Interviewer: The target is the EC85 protein from the Colletotrichum destructivum species complex: MKISFPAALALAASVSAQELLSCKIQSQGNKVFVTDPALCSAARGRQVAGQGCVGNGLQRSDYAQACGERGDSSGNKGEVIPAGTC

The starting design is a 71-residue minibinder: SEKKREKRRLKIIEFFAENIEEMLKQGYSKEQLAKAAEEMIDYIKSLPDNLDSTSKTMISMLEKVLEKLKQ

In silico complex, binder last:
């Protein structure tokens, strides 16, 4: 079962460790990573190169919303990609 | 926007509190869930508007979860 809030909650309970997140905009044949520090600032996370390090499900949700507000001229939107631990 | 983020935070916390017993049945330990609640409280307290009524409600809900987990 895939529900955005329950999935985020389950991940929050399992993510006591710091989680590294990327923001990707996928278009036909191309992908672009959003490296703007504002994504991390929106979640009060730590900027690690072009990625954000967050410590709980609320921070993850804030990062994900900031990422989803990013897009290209074709209407493709940012999607959060987990990138390991930090 | 910050108000949209606040609404999602509240919904995440409501869902967490309403489903704590189901999460225990699914195999999450009391320690994992308590740590998650504590970290969420700490995050809310770090926000600029942490004293508003919504933030107080979220913290109260999480503190009640912590009490349940100590039983």
């Amino acid at each position: 079962m895939k529900i955005s809030f329950p999935a985020a909650l389950a991940l929050a309970a399992s993510v006591s460790a710091q989680e590294l997140l990327s923001c990707k905009i996928q278009s036909q044949g191309n992908k672009v990573f959003v490296t703007d520090p504002a994504l991390c600032s929106a979640a009060r996370g730590r900027q690690v190169a072009g990625q954000g390090c967050v410590g709980n499900g609320l921070q993850r949700s804030d990062y994900a919303q900031a990422c989803g507000e990013r897009g290209d001229s074709s209407g493709n939107k940012g999607e959060v990609i987990p990138a390991g631990t930090c | 926007s910050e108000k949209k983020r606040e609404k999602r935070r509240l919904k995440i916390i409501e869902f967490f509190a309403e489903n704590i017993e189901e999460m225990l049945k699914q195999g999450y330990s009391k320690e994992q869930l308590a740590k998650a609640a504590e970290e969420m409280i700490d995050y809310i307290k770090s926000l600029p508007d942490n004293l508003d009524s919504t933030s107080k409600t979220m913290i109260s809900m999480l503190e009640k979860v912590l009490e349940k987990l100590k039983q």

Where do they meet?

Designer: Binder helices 1 and 2 surround target L58 with R9, I12, I13, M40, Y43 and I44. Binder arginines pair with target D62 and E69, while F15 and F16 lie against the target's nonpolar N-terminal stretch. All structures and outcomes here are computed predictions, with no binding measured. Residues are the binder's unless we call them the target's.

Interviewer: What does Q32→K/L33→N do? Both helix 2 residues graze target A13.

Designer: It ranks far lower, with no reliable pose. Losing a nonpolar leucine may disturb the helix bundle, but such faint contacts don't explain the result.

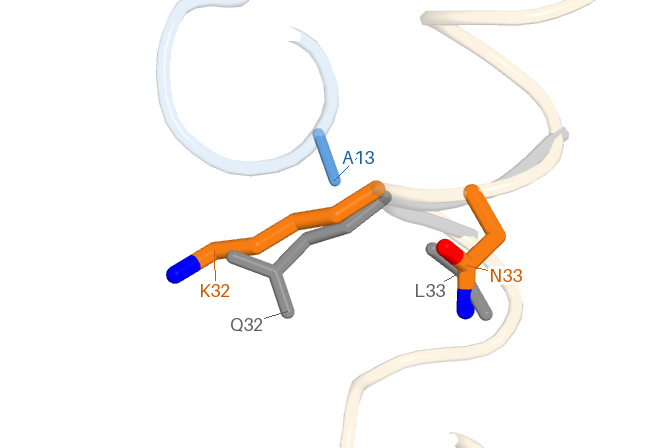
Q32→K/L33→N overlaid on the reference pose near target A13, with old side chains gray, new ones orange and target residues blue. Throughout, dashed lines are the polar contacts of just the one model drawn; the text goes by what most predictions agree on, which may be fewer bonds.

Interviewer: And I12→H/Y28→H/E39→L? I12 rests on target L58, loop residue Y28 on target A13, and E39 skims target V15, G55 and N56.

Designer: It is predicted to be strongly deleterious, and its placement is uncertain. Histidine may be too polar beside target L58, though any of the three could be responsible.

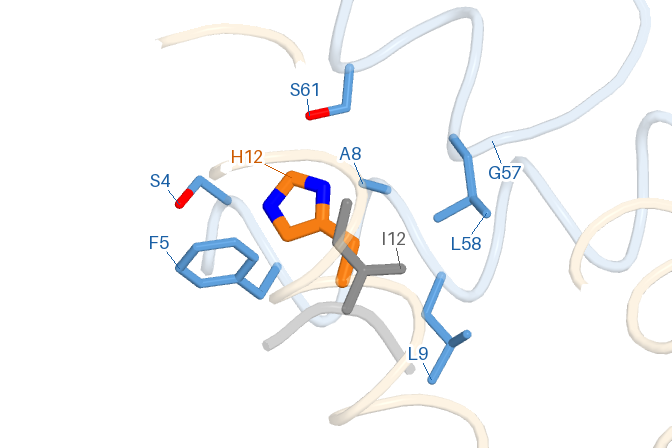
I12→H overlaid on the reference pose near target G57, L58 and S61.

Interviewer: What about I12→V/K35→S/K70→A? I12 meets target L58, K35 meets target S16, and K70 in helix 3 has no lasting contact.

Designer: This mutant is a better predicted binder and becomes the reference. V12 still touches target L58, while S35 and A70 have no steady partner. The pose shifts, bringing F15 onto target A7, A10 and L11 and costing S46 its backbone hydrogen bond to target R44. Smaller side chains may permit that resettling.

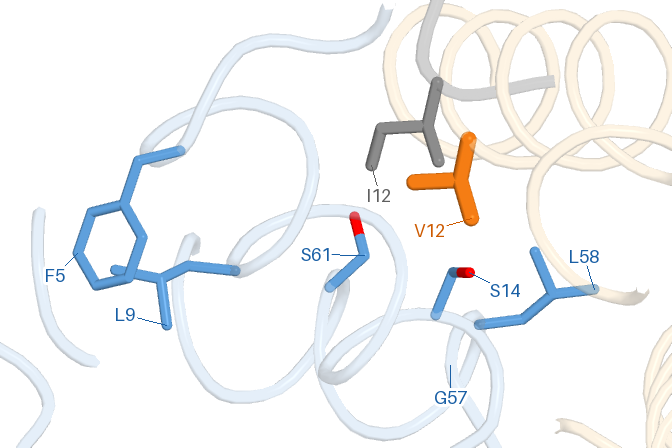
I12→V with target F5, L9, G57 and L58.

Interviewer: How does R9→Y/E39→S fare? R9 lies on target L58 and forms a salt bridge with target D62; E39 brushes target G55 and N56.

Designer: The modelled interaction gets stronger, and both replacements carry forward. Y9 covers target L58 and D62, hydrogen-bonding to the latter. S39 hydrogen-bonds to target N56 and the backbone of target G55. R8 gains bonds to target S61, while S1 and R5 release target E69. Tyrosine probably suits a spot that is both nonpolar and acidic, and short serine may fit closely against the loop.

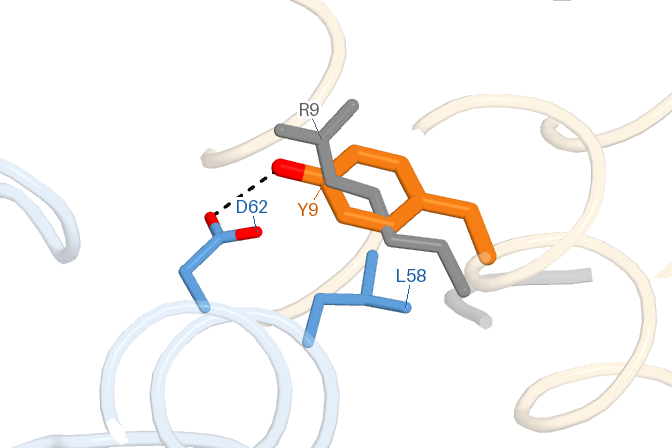
R9→Y with target L58 and D62.

Interviewer: Take Q26→E/L47→Q. Q26 sits against target I3, and L47, in the loop after helix 2, against target R44.

Designer: The pair is predicted to be neutral, so the reference stays. E26 keeps its contact and Q47 hydrogen-bonds to target R44, perhaps merely replacing a bond to water.

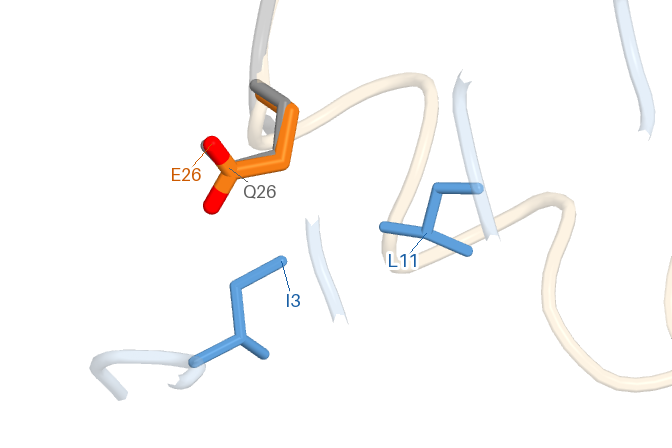
Q26→E with target I3 and L11.

Interviewer: And K4→L/M40→K/I44→Y? K4 has no steady partner, M40 touches target N56 and L58, and I44 touches target L58.

Designer: It is a much poorer predicted binder, without a dependable pose. A charge and a bulky ring plausibly disrupt the nonpolar packing around target L58.

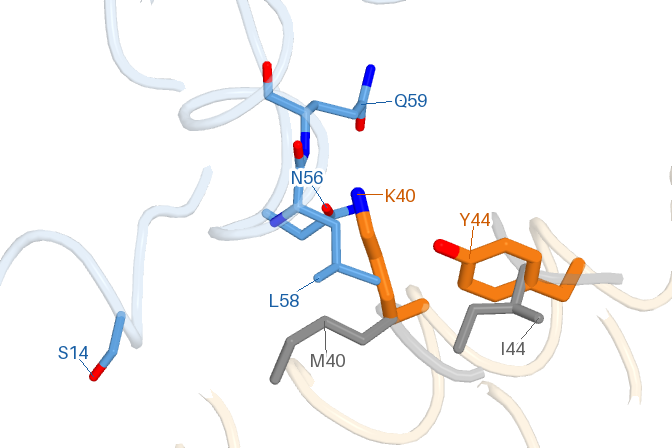
M40→K/I44→Y overlaid on the reference pose near target N56, L58 and Q59.

Interviewer: What of Y9→G/Y43→M? Both tyrosines contact target L58 and hydrogen-bond to target D62; Y43 also meets target R44 and Q59.

Designer: The modelled interaction gets far weaker, and no clear pose emerges. Both rings and their hydroxyls are gone, and glycine may also loosen helix 1.

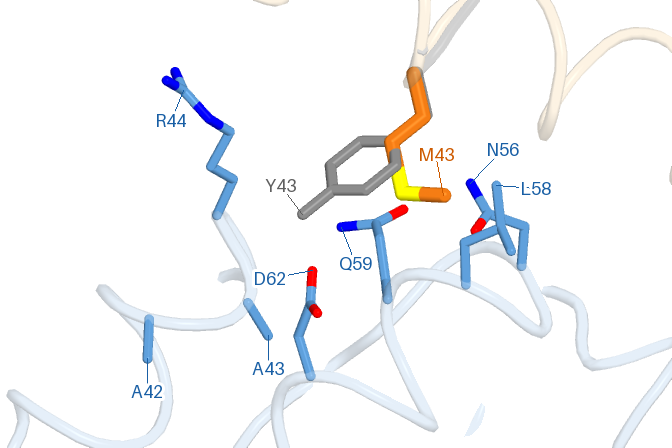
Y43→M overlaid on the reference pose near target R44, L58 and D62.

Interviewer: Consider F15→L/E22→V/Y43→F. F15 lies on target A10 and L11, E22 on target I3, and Y43 bonds to target D62.

Designer: Together they are predicted to be very harmful, leaving the placement unresolved. Phenylalanine lacks the hydroxyl for target D62, a possible cause that cannot be separated from the other replacements.

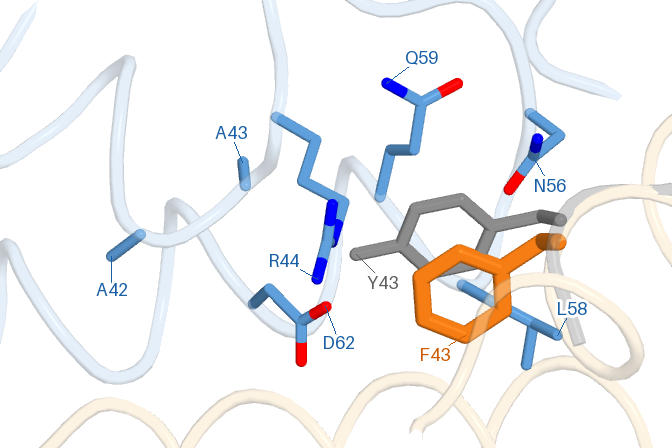
Y43→F overlaid on the reference pose near target L58, Q59 and D62.

Interviewer: And R8→Q/F15→Y? R8 hydrogen-bonds to target S61, touches target Q65 and pairs with target D62; F15 covers target A10 and L11.

Designer: This ranks far lower, with no trustworthy pose. Glutamine cannot form the salt bridge, and tyrosine brings a hydroxyl to a nonpolar patch. Either could matter.

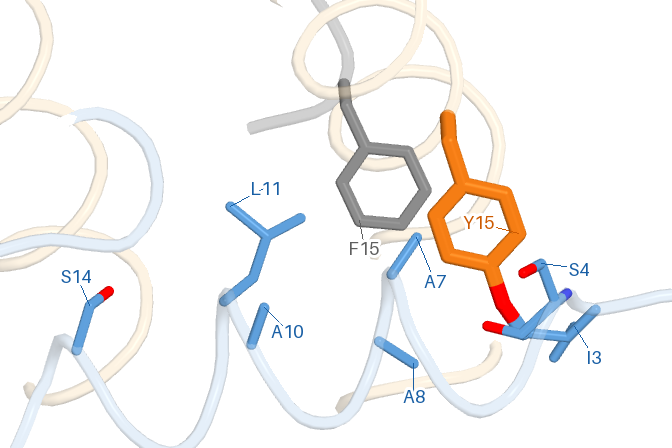
F15→Y with target A7, A10, L11 and S14.

Interviewer: What happens with F15→E/L47→Y, where F15 covers that same patch and L47 leans on target R44?

Designer: The pair is predicted to be harmless, but isn't kept. E15 hardly reaches target L11, whereas Y47 lies on target R44 and hydrogen-bonds to target D62. Y43 and S46 also gain hydrogen bonds, so gains here may offset the lost ring.

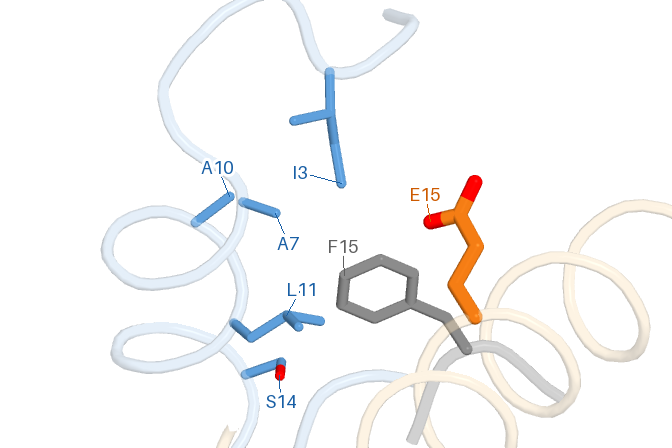
F15→E with target A10, L11 and S14.

Interviewer: How about E22→D/Y43→K? E22 touches target I3, and Y43 sits among target R44, L58, Q59 and D62.

Designer: Predicted binding is much poorer, with no settled pose. Lysine gives up the ring's packing and may be repelled by target R44.

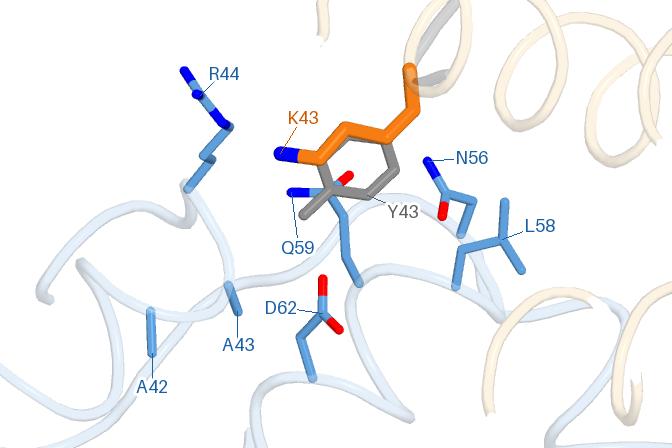
Y43→K overlaid on the reference pose near target R44, L58 and D62.

Interviewer: And R8→E/Y43→E, replacing two partners of target D62?

Designer: That is predicted to be severely deleterious, and the binder cannot be placed reliably. Both new carboxylates would probably repel target D62.

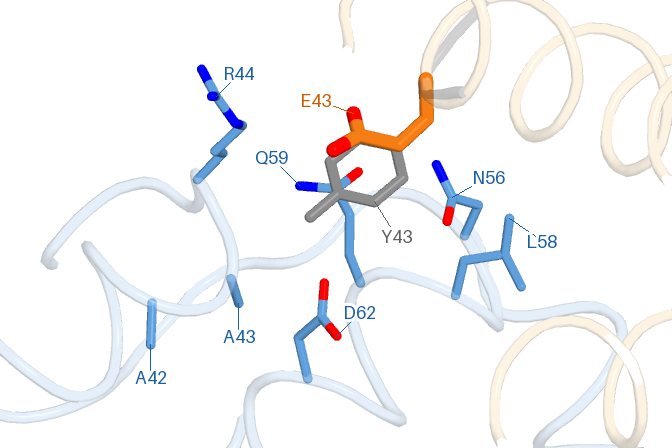
Y43→E overlaid on the reference pose near target R44, Q59 and D62.

Interviewer: What about A36→T/L47→R? A36 in helix 2 touches target V15, and L47 touches target R44.

Designer: This mutant ranks higher and becomes the reference. T36 stays on target V15, and R47 forms a salt bridge with target D62 despite the like charge of target R44 nearby. V12 gains target G57, Y43 bonds to the backbone of target A43, and S39 trades its bond to target G55 for another to target N56. The salt bridge may outweigh the repulsion, though threonine could contribute too.

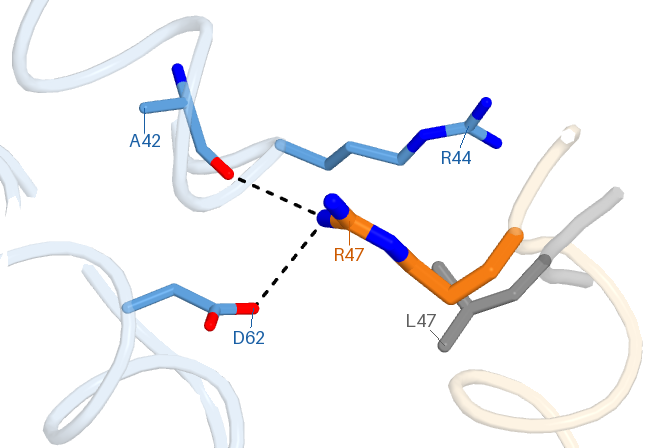
L47→R with target A42, R44 and D62.

Interviewer: Take K4→A/F15→D. K4 has no lasting contact, and F15 now spans target A10, L11 and S14.

Designer: The modelled interaction gets weaker. D15 only grazes target L11 and Q26 leaves target I3, although F16 and L33 reach target V15. Like glutamate, aspartate seems to cover this patch poorly, here perhaps without enough compensation.

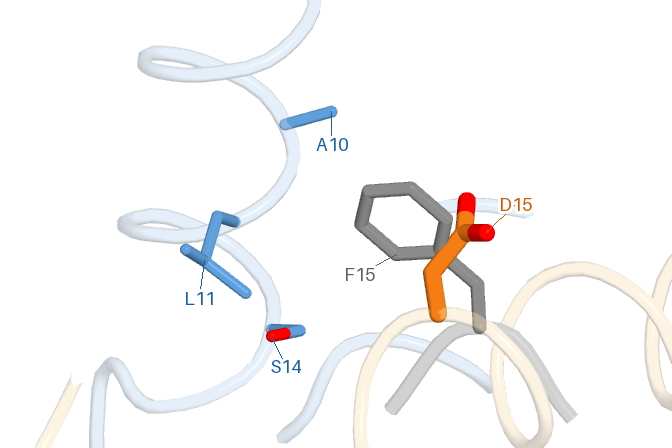
F15→D with target A10, L11 and S14.

Interviewer: And Y43→I/R47→H? Both old residues engage target D62, and Y43 also bonds to the backbone of target A43.

Designer: It is a poorer predicted binder. I43 still meets target R44, L58 and Q59, and H47 hydrogen-bonds to target R44. Neither holds target D62, which likely accounts for the drop.

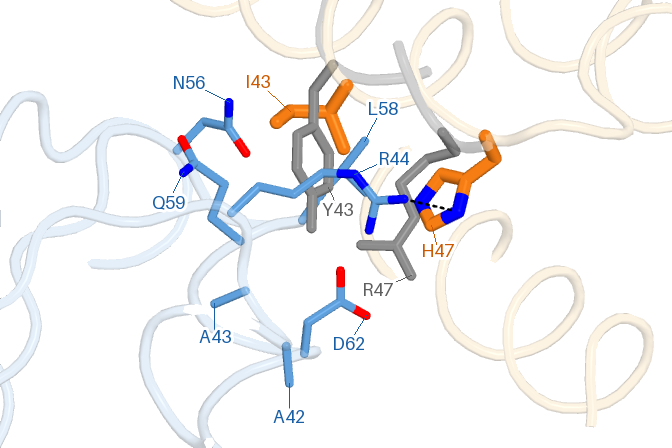
Y43→I/R47→H with target A43, R44, L58 and D62.

Interviewer: What does E22→M/R47→I do? E22 now just skims target I3 and L11, while R47 pairs with target D62.

Designer: It ranks about level, and the reference stays. M22 settles on target M1 and I3, while I47 scarcely touches target R44. New nonpolar packing may balance the lost salt bridge.

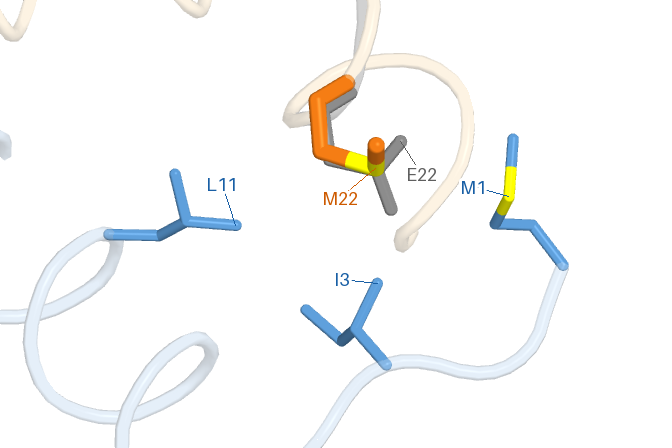
E22→M with target M1, I3 and L11.

Interviewer: And R5→K/R47→L? R5 brushes target D62, the salt-bridge partner of R47.

Designer: This pair is predicted to be harmful. K5 keeps the faint contact, and L47 only grazes target R44. Y43 loses packing against target D62, and S46 a hydrogen bond to target R44. Losing the salt bridge with nothing in return is a plausible cause.

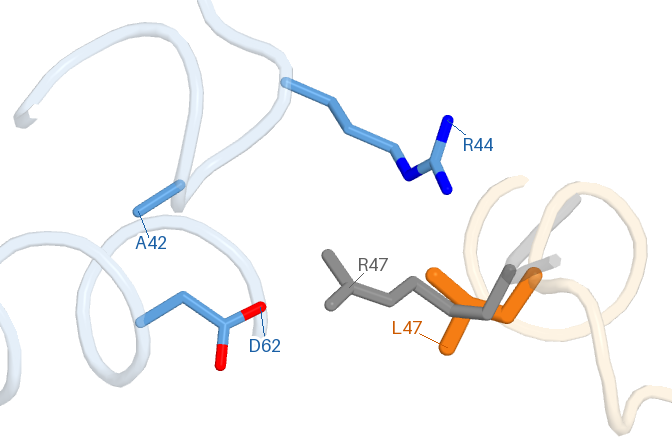
R47→L with target A42, R44 and D62.

Interviewer: How does F15→L/E22→Q/R47→H fare? F15 covers target A10, L11 and S14, E22 skims target I3 and L11, and R47 pairs with target D62.

Designer: It ranks far lower, with no convincing pose. Weakening the nonpolar patch and the salt bridge together may be too costly.

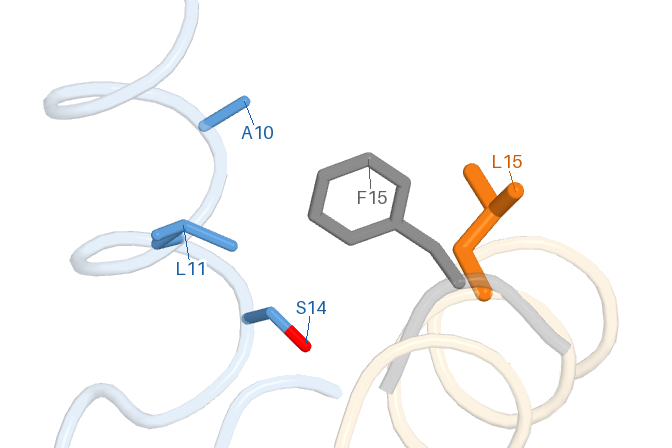
F15→L overlaid on the reference pose near target A10, L11 and S14.

Interviewer: Which design comes out best?

Designer: The reference carrying R9→Y/I12→V/K35→S/A36→T/E39→S/L47→R/K70→A. It is a far better predicted binder than the start, with a confidently modelled interface. Its sequence is: SEKKREKRYLKVIEFFAENIEEMLKQGYSKEQLASTAESMIDYIKSRPDNLDSTSKTMISMLEKVLEKLAQ

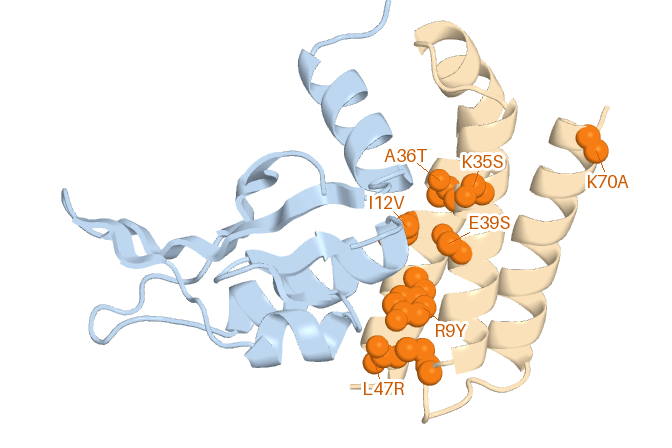
The whole final complex, with the target pale blue, the binder pale orange and side chains that differ from the start as orange spheres.

Interviewer: So what does this target want from a binder?

Designer: Every mutant combines replacements, so individual preferences are inferred. The predictions favor nonpolar V12, I13, M40 and I44 around target L58. Beside that core, they favor surrounding target D62 with arginines at 8 and 47 and tyrosines at 9 and 43, whose rings pack while their hydroxyls can hydrogen-bond. A small polar residue at 39 suits target N56, and phenylalanine at 15 suits target A10 and L11.

Positions 15 and 47 appear negotiable when other contacts compensate, whereas every mutant lacking Y43 ranks lower. The predictions argue against removing that tyrosine or R8, placing acids beside target D62, or putting charges or polar rings at 12, 40 and 44.